# A nanobody against PilZ: reading the interface

A tryptophan sits on a strand of the target, the pilus assembly protein PilZ from Caulobacterales, with an isoleucine just before it and two arginines just after. This stretch offers a nanobody both hydrophobic surface and positive charge. All structures and outcomes here are computed, and none rests on a measured affinity.

Target sequence: MERRRAPRQRTFLAGRLAYGDPAVTISCGIRNLSPAGARIELESPVLLTLSVRLLVPRDGVAHDATVIWRRGAQVGLALTGAHDLRDSVDEQIRTLQAIWKEMALR

Starting nanobody: QVQLQESGGGLVQPGGSLRLSCAASGSILSDYFMGWYRQVPGKERELVATITDDGETNFADSARGRFTISRGNAKNTVYLQMNNLKPEDTAVYYCWSLDPDEIDDFTWGQGTQVTVSS

Backbone model:
């Protein structure tokens, strides 16, 4: 059996996950990341909405995302859009931009 | 190469039920995640349901409470039971699988049409 897919680079990055309306933002670990997907780890069991946003502070980006699967503390995301937090952003992204700027001062 | 084949689509009246099946051929590991997407022409695909290797499930809000997802005993088959169907459920339904060590390298089926006619 030949697996066509190579493993993604595994890494640990600090991240934030925003979900719900009004949005709630929580900390998460980012274990794998690619242009189209992410595996994240939550510190506590929360009920997520299907649509979420993932803040990747290292990259200065907030991704629109869909929760694809959950297994224990791990969550698989499909990344469906990206917002460059260094640019002007729409109002719904401004809270994540503010969080990112505060994290970058650390 | 793993291949996924959907079946069970068709025409149904509002309020009716359908059961979709997805059979995996080739070497699919028992620990793969499987699930369903759907696509209405001219719109983006949307997640319908996911089932993990240990039976945890995830559903779109539009499906929660009406649809259920399960695996067959051999874990190479998944079923989507769709109850109380609405015209808005009309779409092509795609089965998918994912190695749990991957994040975006999905295997997709060819799709099965579900039509809910008012």

Numbering runs sequentially along each chain, without an antibody numbering scheme.

At the start, binder Phe33 in CDR1 rests against that tryptophan, Trp69, and target Arg71. In CDR2, Asp53 forms a salt bridge with Arg71, while Thr50 and Asn58 hydrogen-bond to the target backbone at Ile68 and Val67, respectively. In CDR3, Trp96 and Phe106 lean on target Ile68, and Ile103 lies across the target segment from Asn32 to Arg39. Each trial alters the working design, meaning the best one so far.

## The loops facing target Arg39 and Trp69

Would Leu29→Gln, Thr52→Gly and Asp101→Glu make the nanobody bind any differently? Yes, it is predicted to bind more strongly, and this variant becomes the working design. Asp101 only grazed the target, whereas the longer Glu101 forms a salt bridge with target Arg39. Neither Gln29 nor Gly52 holds a steady contact, so the bridge is a plausible cause, though it is not tested alone.

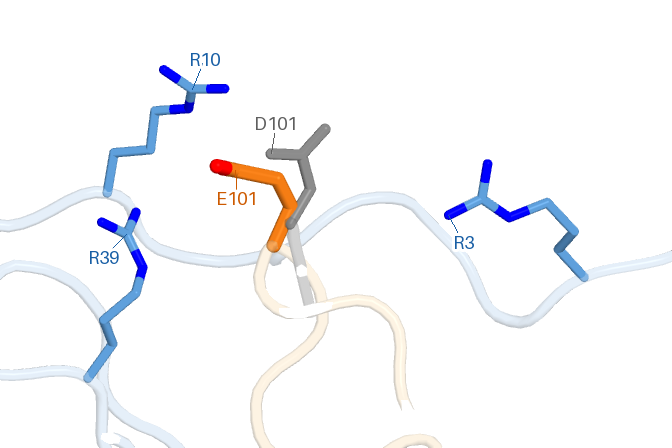
Asp101→Glu near target Arg3, Arg10 and Arg39, with the old side chain gray, the new one orange and target residues blue. These views use one predicted model apiece and draw its polar contacts as dashes; the discussion ignores those that don't recur across predictions.

Suppose you need a binder at least as good as the working design. Do Phe33→Val, Ile103→Lys and Phe106→Leu clear that bar? No, the prediction falls far short. No reliable binding arrangement emerges. Shrinking both aromatic side chains may strip packing from target Ile68 and Trp69, and lysine would bring positive charge toward target Arg39.

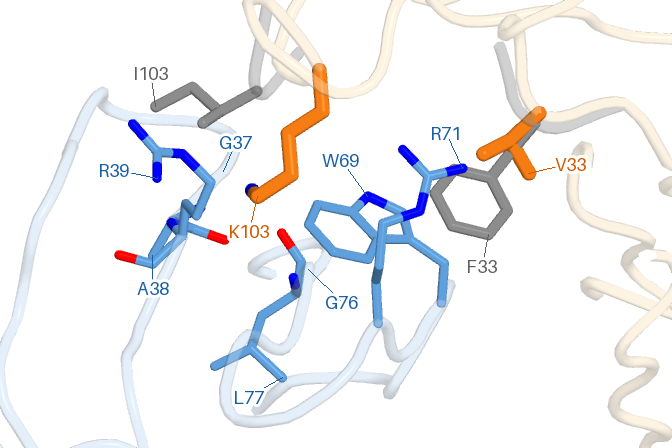
Ile103→Lys and Phe33→Val, laid onto the earlier design's pose, with target Arg39, Trp69 and Arg71.

Are Asn58→Met, Glu101→Asp and Ile103→Pro likely to hurt the interaction? No, predicted binding stays about the same, and the working design is kept. Met58 trades a hydrogen bond for packing along target Val67 to Trp69. Asp101 keeps the Arg39 bridge and adds a backbone hydrogen bond with target Asn32, while Pro103 covers less of the target than isoleucine did. Gains and losses may cancel.

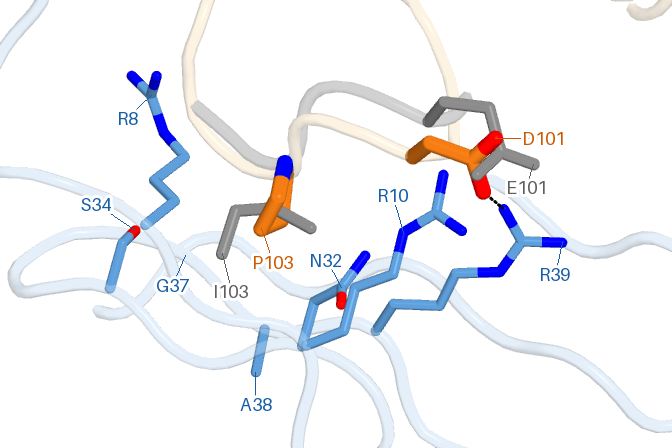
Ile103→Pro and Glu101→Asp with target Arg8, Asn32, Ala38 and Arg39.

Phe33→Tyr, Phe59→Val and Asp104→Leu: gain, loss or wash? A large predicted loss. The variant cannot be placed with confidence, so its contacts are unknown. Leucine cannot reproduce Asp104's hydrogen bond to target Ser34, and tyrosine adds a hydroxyl to the ring beside Trp69. Phe59 only brushed target Leu50, but any of the three could contribute.

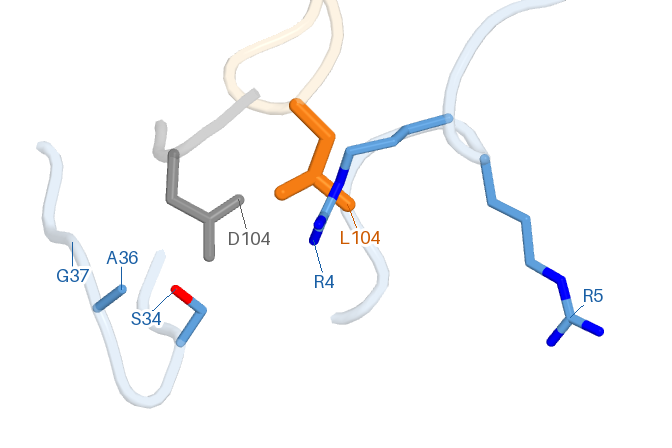
Asp104→Leu, laid onto the earlier design's pose, with target Ser34, Ala36 and Gly37.

Would Asp31→Glu, Pro100→Glu and Asp104→Glu change binding? Yes, it is computed to be weaker. Glu104 keeps the aspartate's contacts, but position 31 loses its backbone hydrogen bond with target Arg71. Glu100 leaves Trp69 and pairs with target Arg39 as binder Glu101 loses that bridge, suggesting that one acid merely displaces the other. A new bridge from binder Asp54 to Arg71 does not rescue the variant.

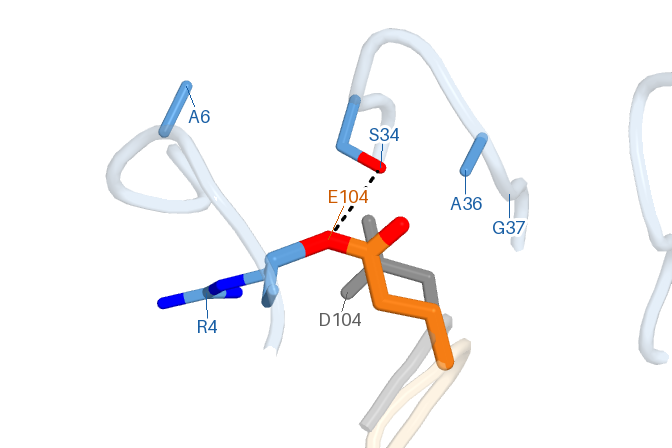
Asp104→Glu with target Ser34, Ala36 and Gly37.

Does a variant with Thr50→Lys, Leu98→Val and Ile103→Leu at least match the working design? No, it is predicted to be far worse. No dependable complex is found. Thr50 hydrogen-bonded to the backbone of target Ile68, a close approach that a long lysine may not fit. Reshaping position 103 could also matter, while Leu98 had only a glancing contact with Trp69.

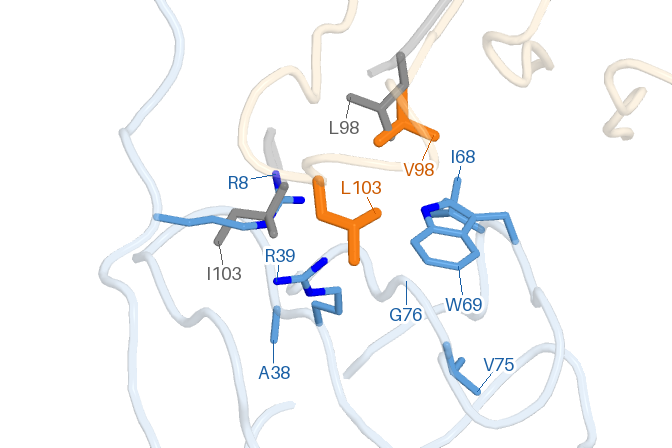
Ile103→Leu and Leu98→Val with target Ala38, Arg39, Ile68 and Trp69.

Should you expect Asp31→Trp, Phe59→Val and Pro100→Ile to harm the interaction? Yes, modelled binding suffers greatly. The nanobody's placement becomes uncertain. Pro100 lay against target Trp69, and its ring may also have held CDR3 in shape. A bulky tryptophan could disturb position 31's backbone hydrogen bond with Arg71.

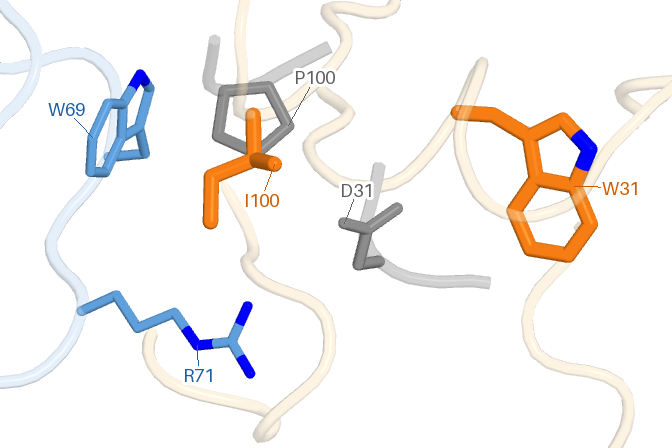
Pro100→Ile and Asp31→Trp with target Trp69 and Arg71.

## CDR3 and the turn around target Gly37

Do Glu101→Arg, Ile103→Phe and Asp104→Asn add up to a gain, a loss or a wash? A heavy loss, by prediction. There is no trustworthy structure to inspect. Arginine replaces the acid that paired with target Arg39, probably turning attraction into repulsion, and phenylalanine may be too bulky against target Gly37 and Ala38.

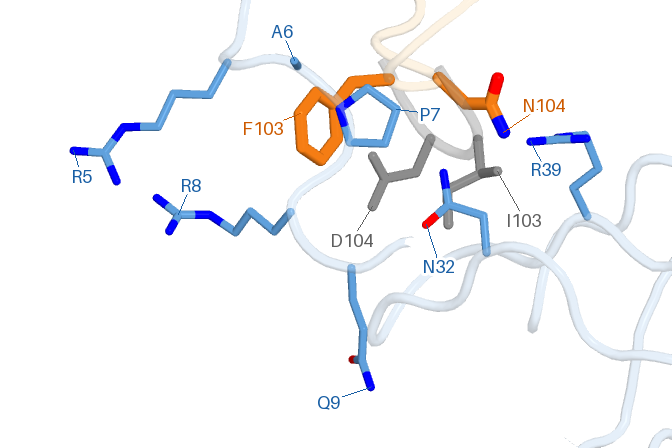
Ile103→Phe and Asp104→Asn, laid onto the earlier design's pose, with target Arg8, Asn32 and Arg39.

Would Glu101→Asp, Ile103→Pro and Asp104→Ala leave binding any different? Yes, it is predicted to be stronger, and all three are carried into the working design. Asp101 bridges target Arg8 as well as Arg39 and makes a backbone hydrogen bond with Asn32. Pro103 sits against target Asn32, Gly37 and Ala38. Ala104 gives up the Ser34 hydrogen bond but touches target Ala78 as well as Ala36, a nonpolar patch suited to a methyl group.

Binder Asn58 also gains a hydrogen bond to the Ile68 backbone, and Pro100 regains a backbone hydrogen bond with Arg39 that the starting design had. The third trial shared Asp101 and Pro103 yet only broke even, which points to Ala104, the retained Asn58, or both.

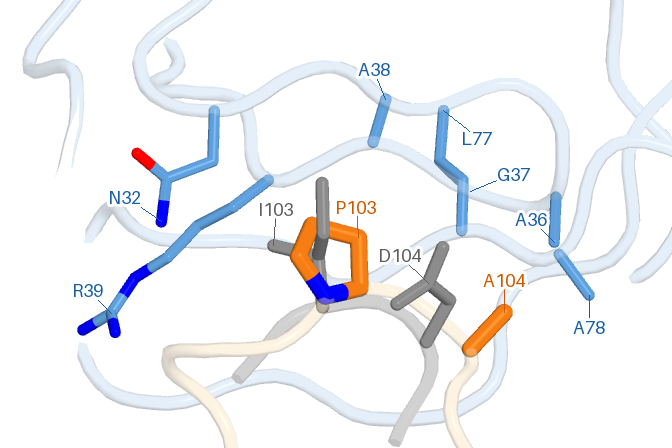
Ile103→Pro and Asp104→Ala with target Asn32, Ala36, Gly37, Ala38 and Ala78.

Can Phe59→Ile, Pro100→Val and Asp101→Leu meet this new standard? No, predicted binding falls well below it, a large drop. Val100 still touches Trp69 but loses the backbone hydrogen bond with Arg39. Leu101 keeps its backbone bond with Asn32 yet cannot pair with either arginine, a likely cost. Ile59 makes no lasting contact.

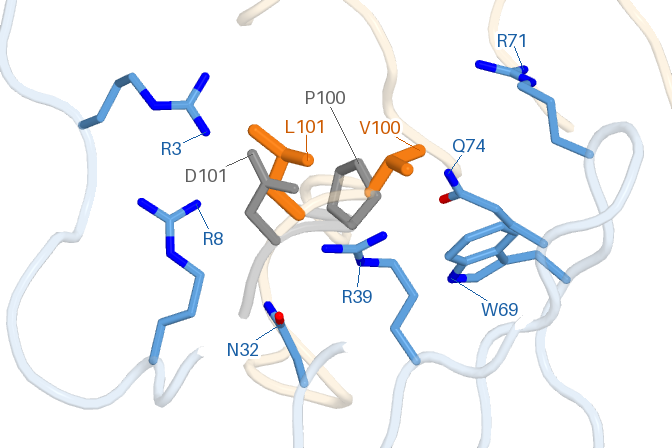
Asp101→Leu and Pro100→Val with target Arg8, Asn32, Arg39 and Trp69.

Is the interaction likely to suffer from Tyr32→Thr, Asp101→Asn and Phe106→Gly? Yes, severely, according to the prediction. Asparagine has roughly aspartate's shape without its charge, and the bridges to Arg8 and Arg39 disappear. Glycine removes the ring that covered target Ile68, so lost charge and lost packing cannot be separated. Binder position 32 has no steady contact either way.

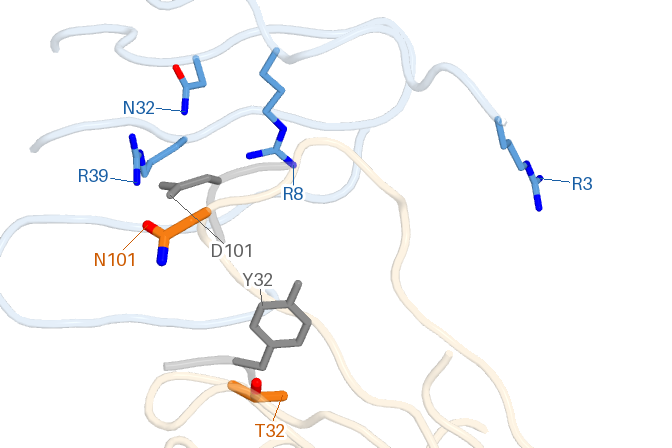
Asp101→Asn and Tyr32→Thr with target Arg8, Asn32 and Arg39.

Asp31→Tyr, Pro100→Glu and Glu102→Tyr: better, worse or level? Worse in predicted binding. Tyr102 gains packing against target Arg5 and Arg8, and Glu100 bridges to Arg71. However, positions 31 and 100 lose their backbone hydrogen bonds with the target, and the new contacts apparently do not compensate.

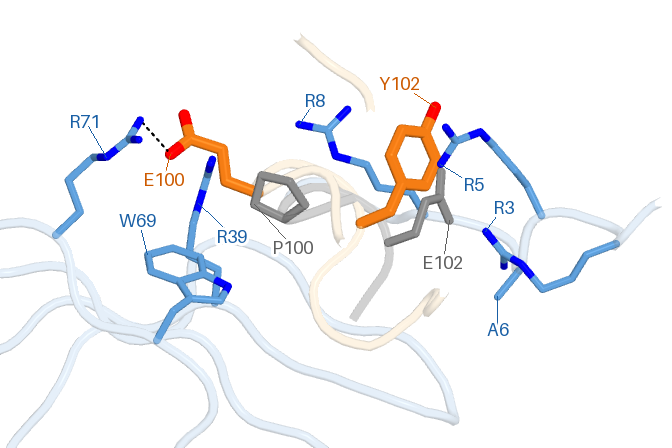
Pro100→Glu and Glu102→Tyr with target Arg5, Arg8, Trp69 and Arg71.

## Along the strand from target Val67 to Arg71

Would Asp53→Glu, Pro100→Tyr and Pro103→Ala alter binding? Yes, it is expected to be much weaker. Tyr100 spreads over more of the target, and Ala103 adds backbone hydrogen bonds with target Ser34 and Gly37. Yet Glu53 loses the Arg71 bridge, though binder Asp31 gains one, and Asp101 loses its bridge to Arg39. Removing both prolines may also loosen CDR3.

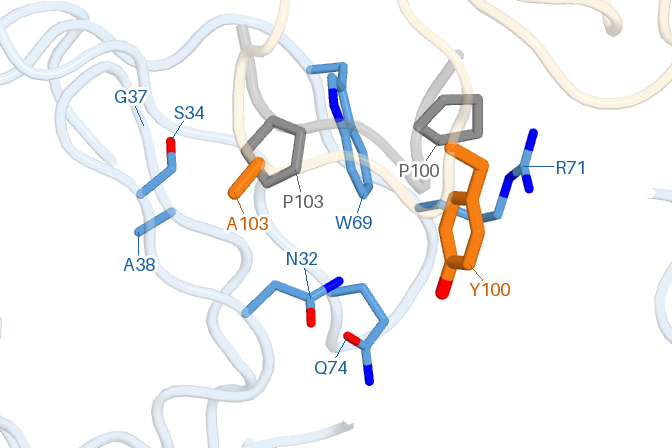
Pro103→Ala and Pro100→Tyr with target Ser34, Gly37, Trp69 and Arg71.

Is a variant with Asp53→Asn, Asp99→Glu and Pro103→Tyr as good as the working design? No, its computed binding is far poorer. It settles into no convincing position. Asn53 lacks the charge to pair with Arg71, and tyrosine may crowd the surface where Pro103 sat. Asp99 had no stable target contact to lose.

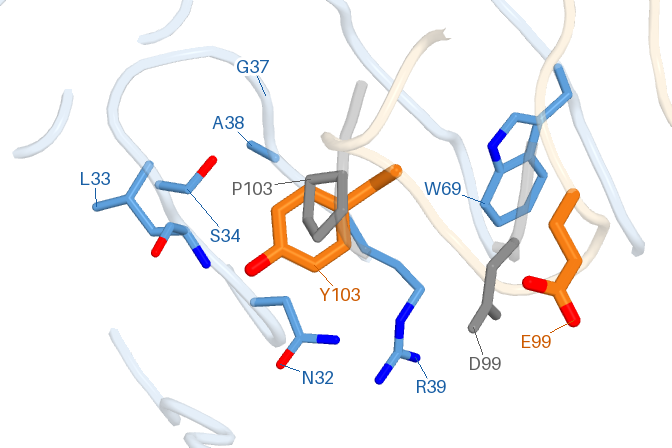
Pro103→Tyr and Asp99→Glu with target Asn32, Gly37, Ala38 and Arg39.

Might Asp53→Trp, Glu56→Trp and Phe59→Tyr hurt the interaction? Yes, they are predicted to weaken it. Trp56 lies against target Trp69 and Arg70, where glutamate had little contact, but Trp53 forfeits the Arg71 bridge. Binder Asn58 also loses its hydrogen bonds to the strand, so the added packing seems a poor trade. Tyr59 still only skims Leu50.

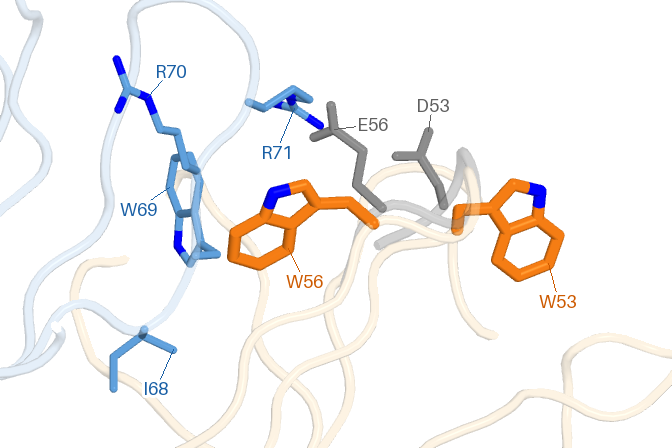
Glu56→Trp and Asp53→Trp with target Ile68, Trp69, Arg70 and Arg71.

Phe33→Trp, Trp96→Phe and Pro100→Trp: gain, loss or wash? A large computed loss. Trp33 and Trp100 both still meet target Trp69, and Phe96 still meets Ile68. Backbone hydrogen bonds at binder positions 31 and 100 vanish while new salt bridges to Arg71 appear, so the contacts do not readily explain so large a drop.

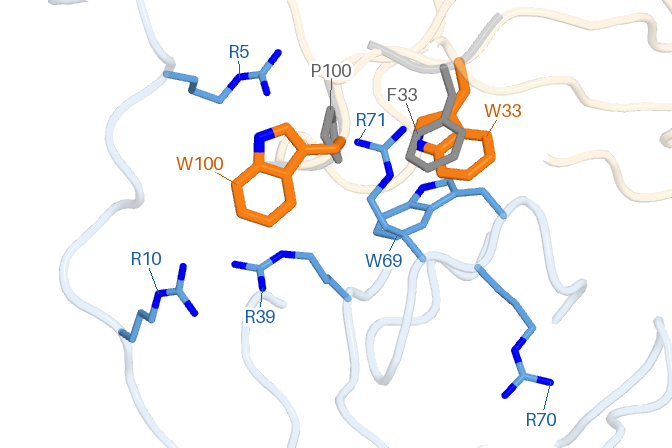
Phe33→Trp and Pro100→Trp with target Arg39, Trp69, Arg70 and Arg71.

Would Phe33→Ile, Phe59→Leu and Phe106→Tyr make any difference? Yes, predicted binding is far weaker. Ile33 reaches Trp69 but no longer Arg71, and Tyr106 scarcely meets Ile68, perhaps because its hydroxyl suits that nonpolar spot poorly. Leu59 remains marginal. Hydrogen bonds with target Val67 and Asn32 are lost too.

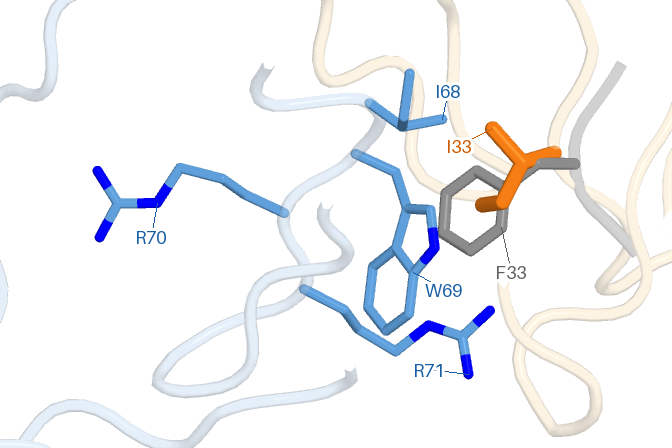
Phe33→Ile with target Ile68, Trp69, Arg70 and Arg71.

## The whole interface

The best design comes from the ninth trial and is predicted to bind far better than the start, with a confidently modelled interface. It carries Leu29→Gln, Thr52→Gly, Ile103→Pro and Asp104→Ala, with position 101 back at aspartate.

Final nanobody: QVQLQESGGGLVQPGGSLRLSCAASGSIQSDYFMGWYRQVPGKERELVATIGDDGETNFADSARGRFTISRGNAKNTVYLQMNNLKPEDTAVYYCWSLDPDEPADFTWGQGTQVTVSS

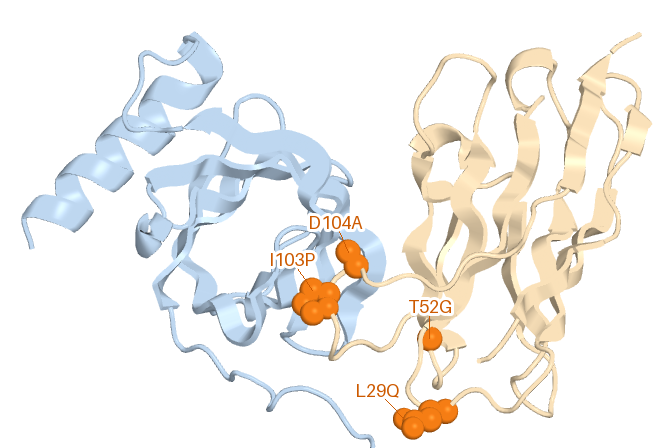
The final complex, with the target pale blue, the binder pale orange and side chains that differ from the start as orange spheres.

Because substitutions always came in groups, preferences at single positions are inferences. The predictions favor acids facing the target's arginines: Asp53 for Arg71, and aspartate or glutamate at 101 for Arg39, with Asp101 also reaching Arg8 in the final loop. They favor Phe33 and Pro100 against target Trp69, Trp96 and Phe106 against Ile68, and small polar Thr50 and Asn58 along the strand's backbone. Beside target Ala36 to Ala38, compact Pro103 and Ala104 fare best together.

The predictions disfavor neutralizing or reversing those acids, replacing Phe33, Pro100 or Phe106, and putting an aromatic or positively charged side chain at 103. Added bulk often brings new contacts, but here these do not make up for lost salt bridges and backbone hydrogen bonds.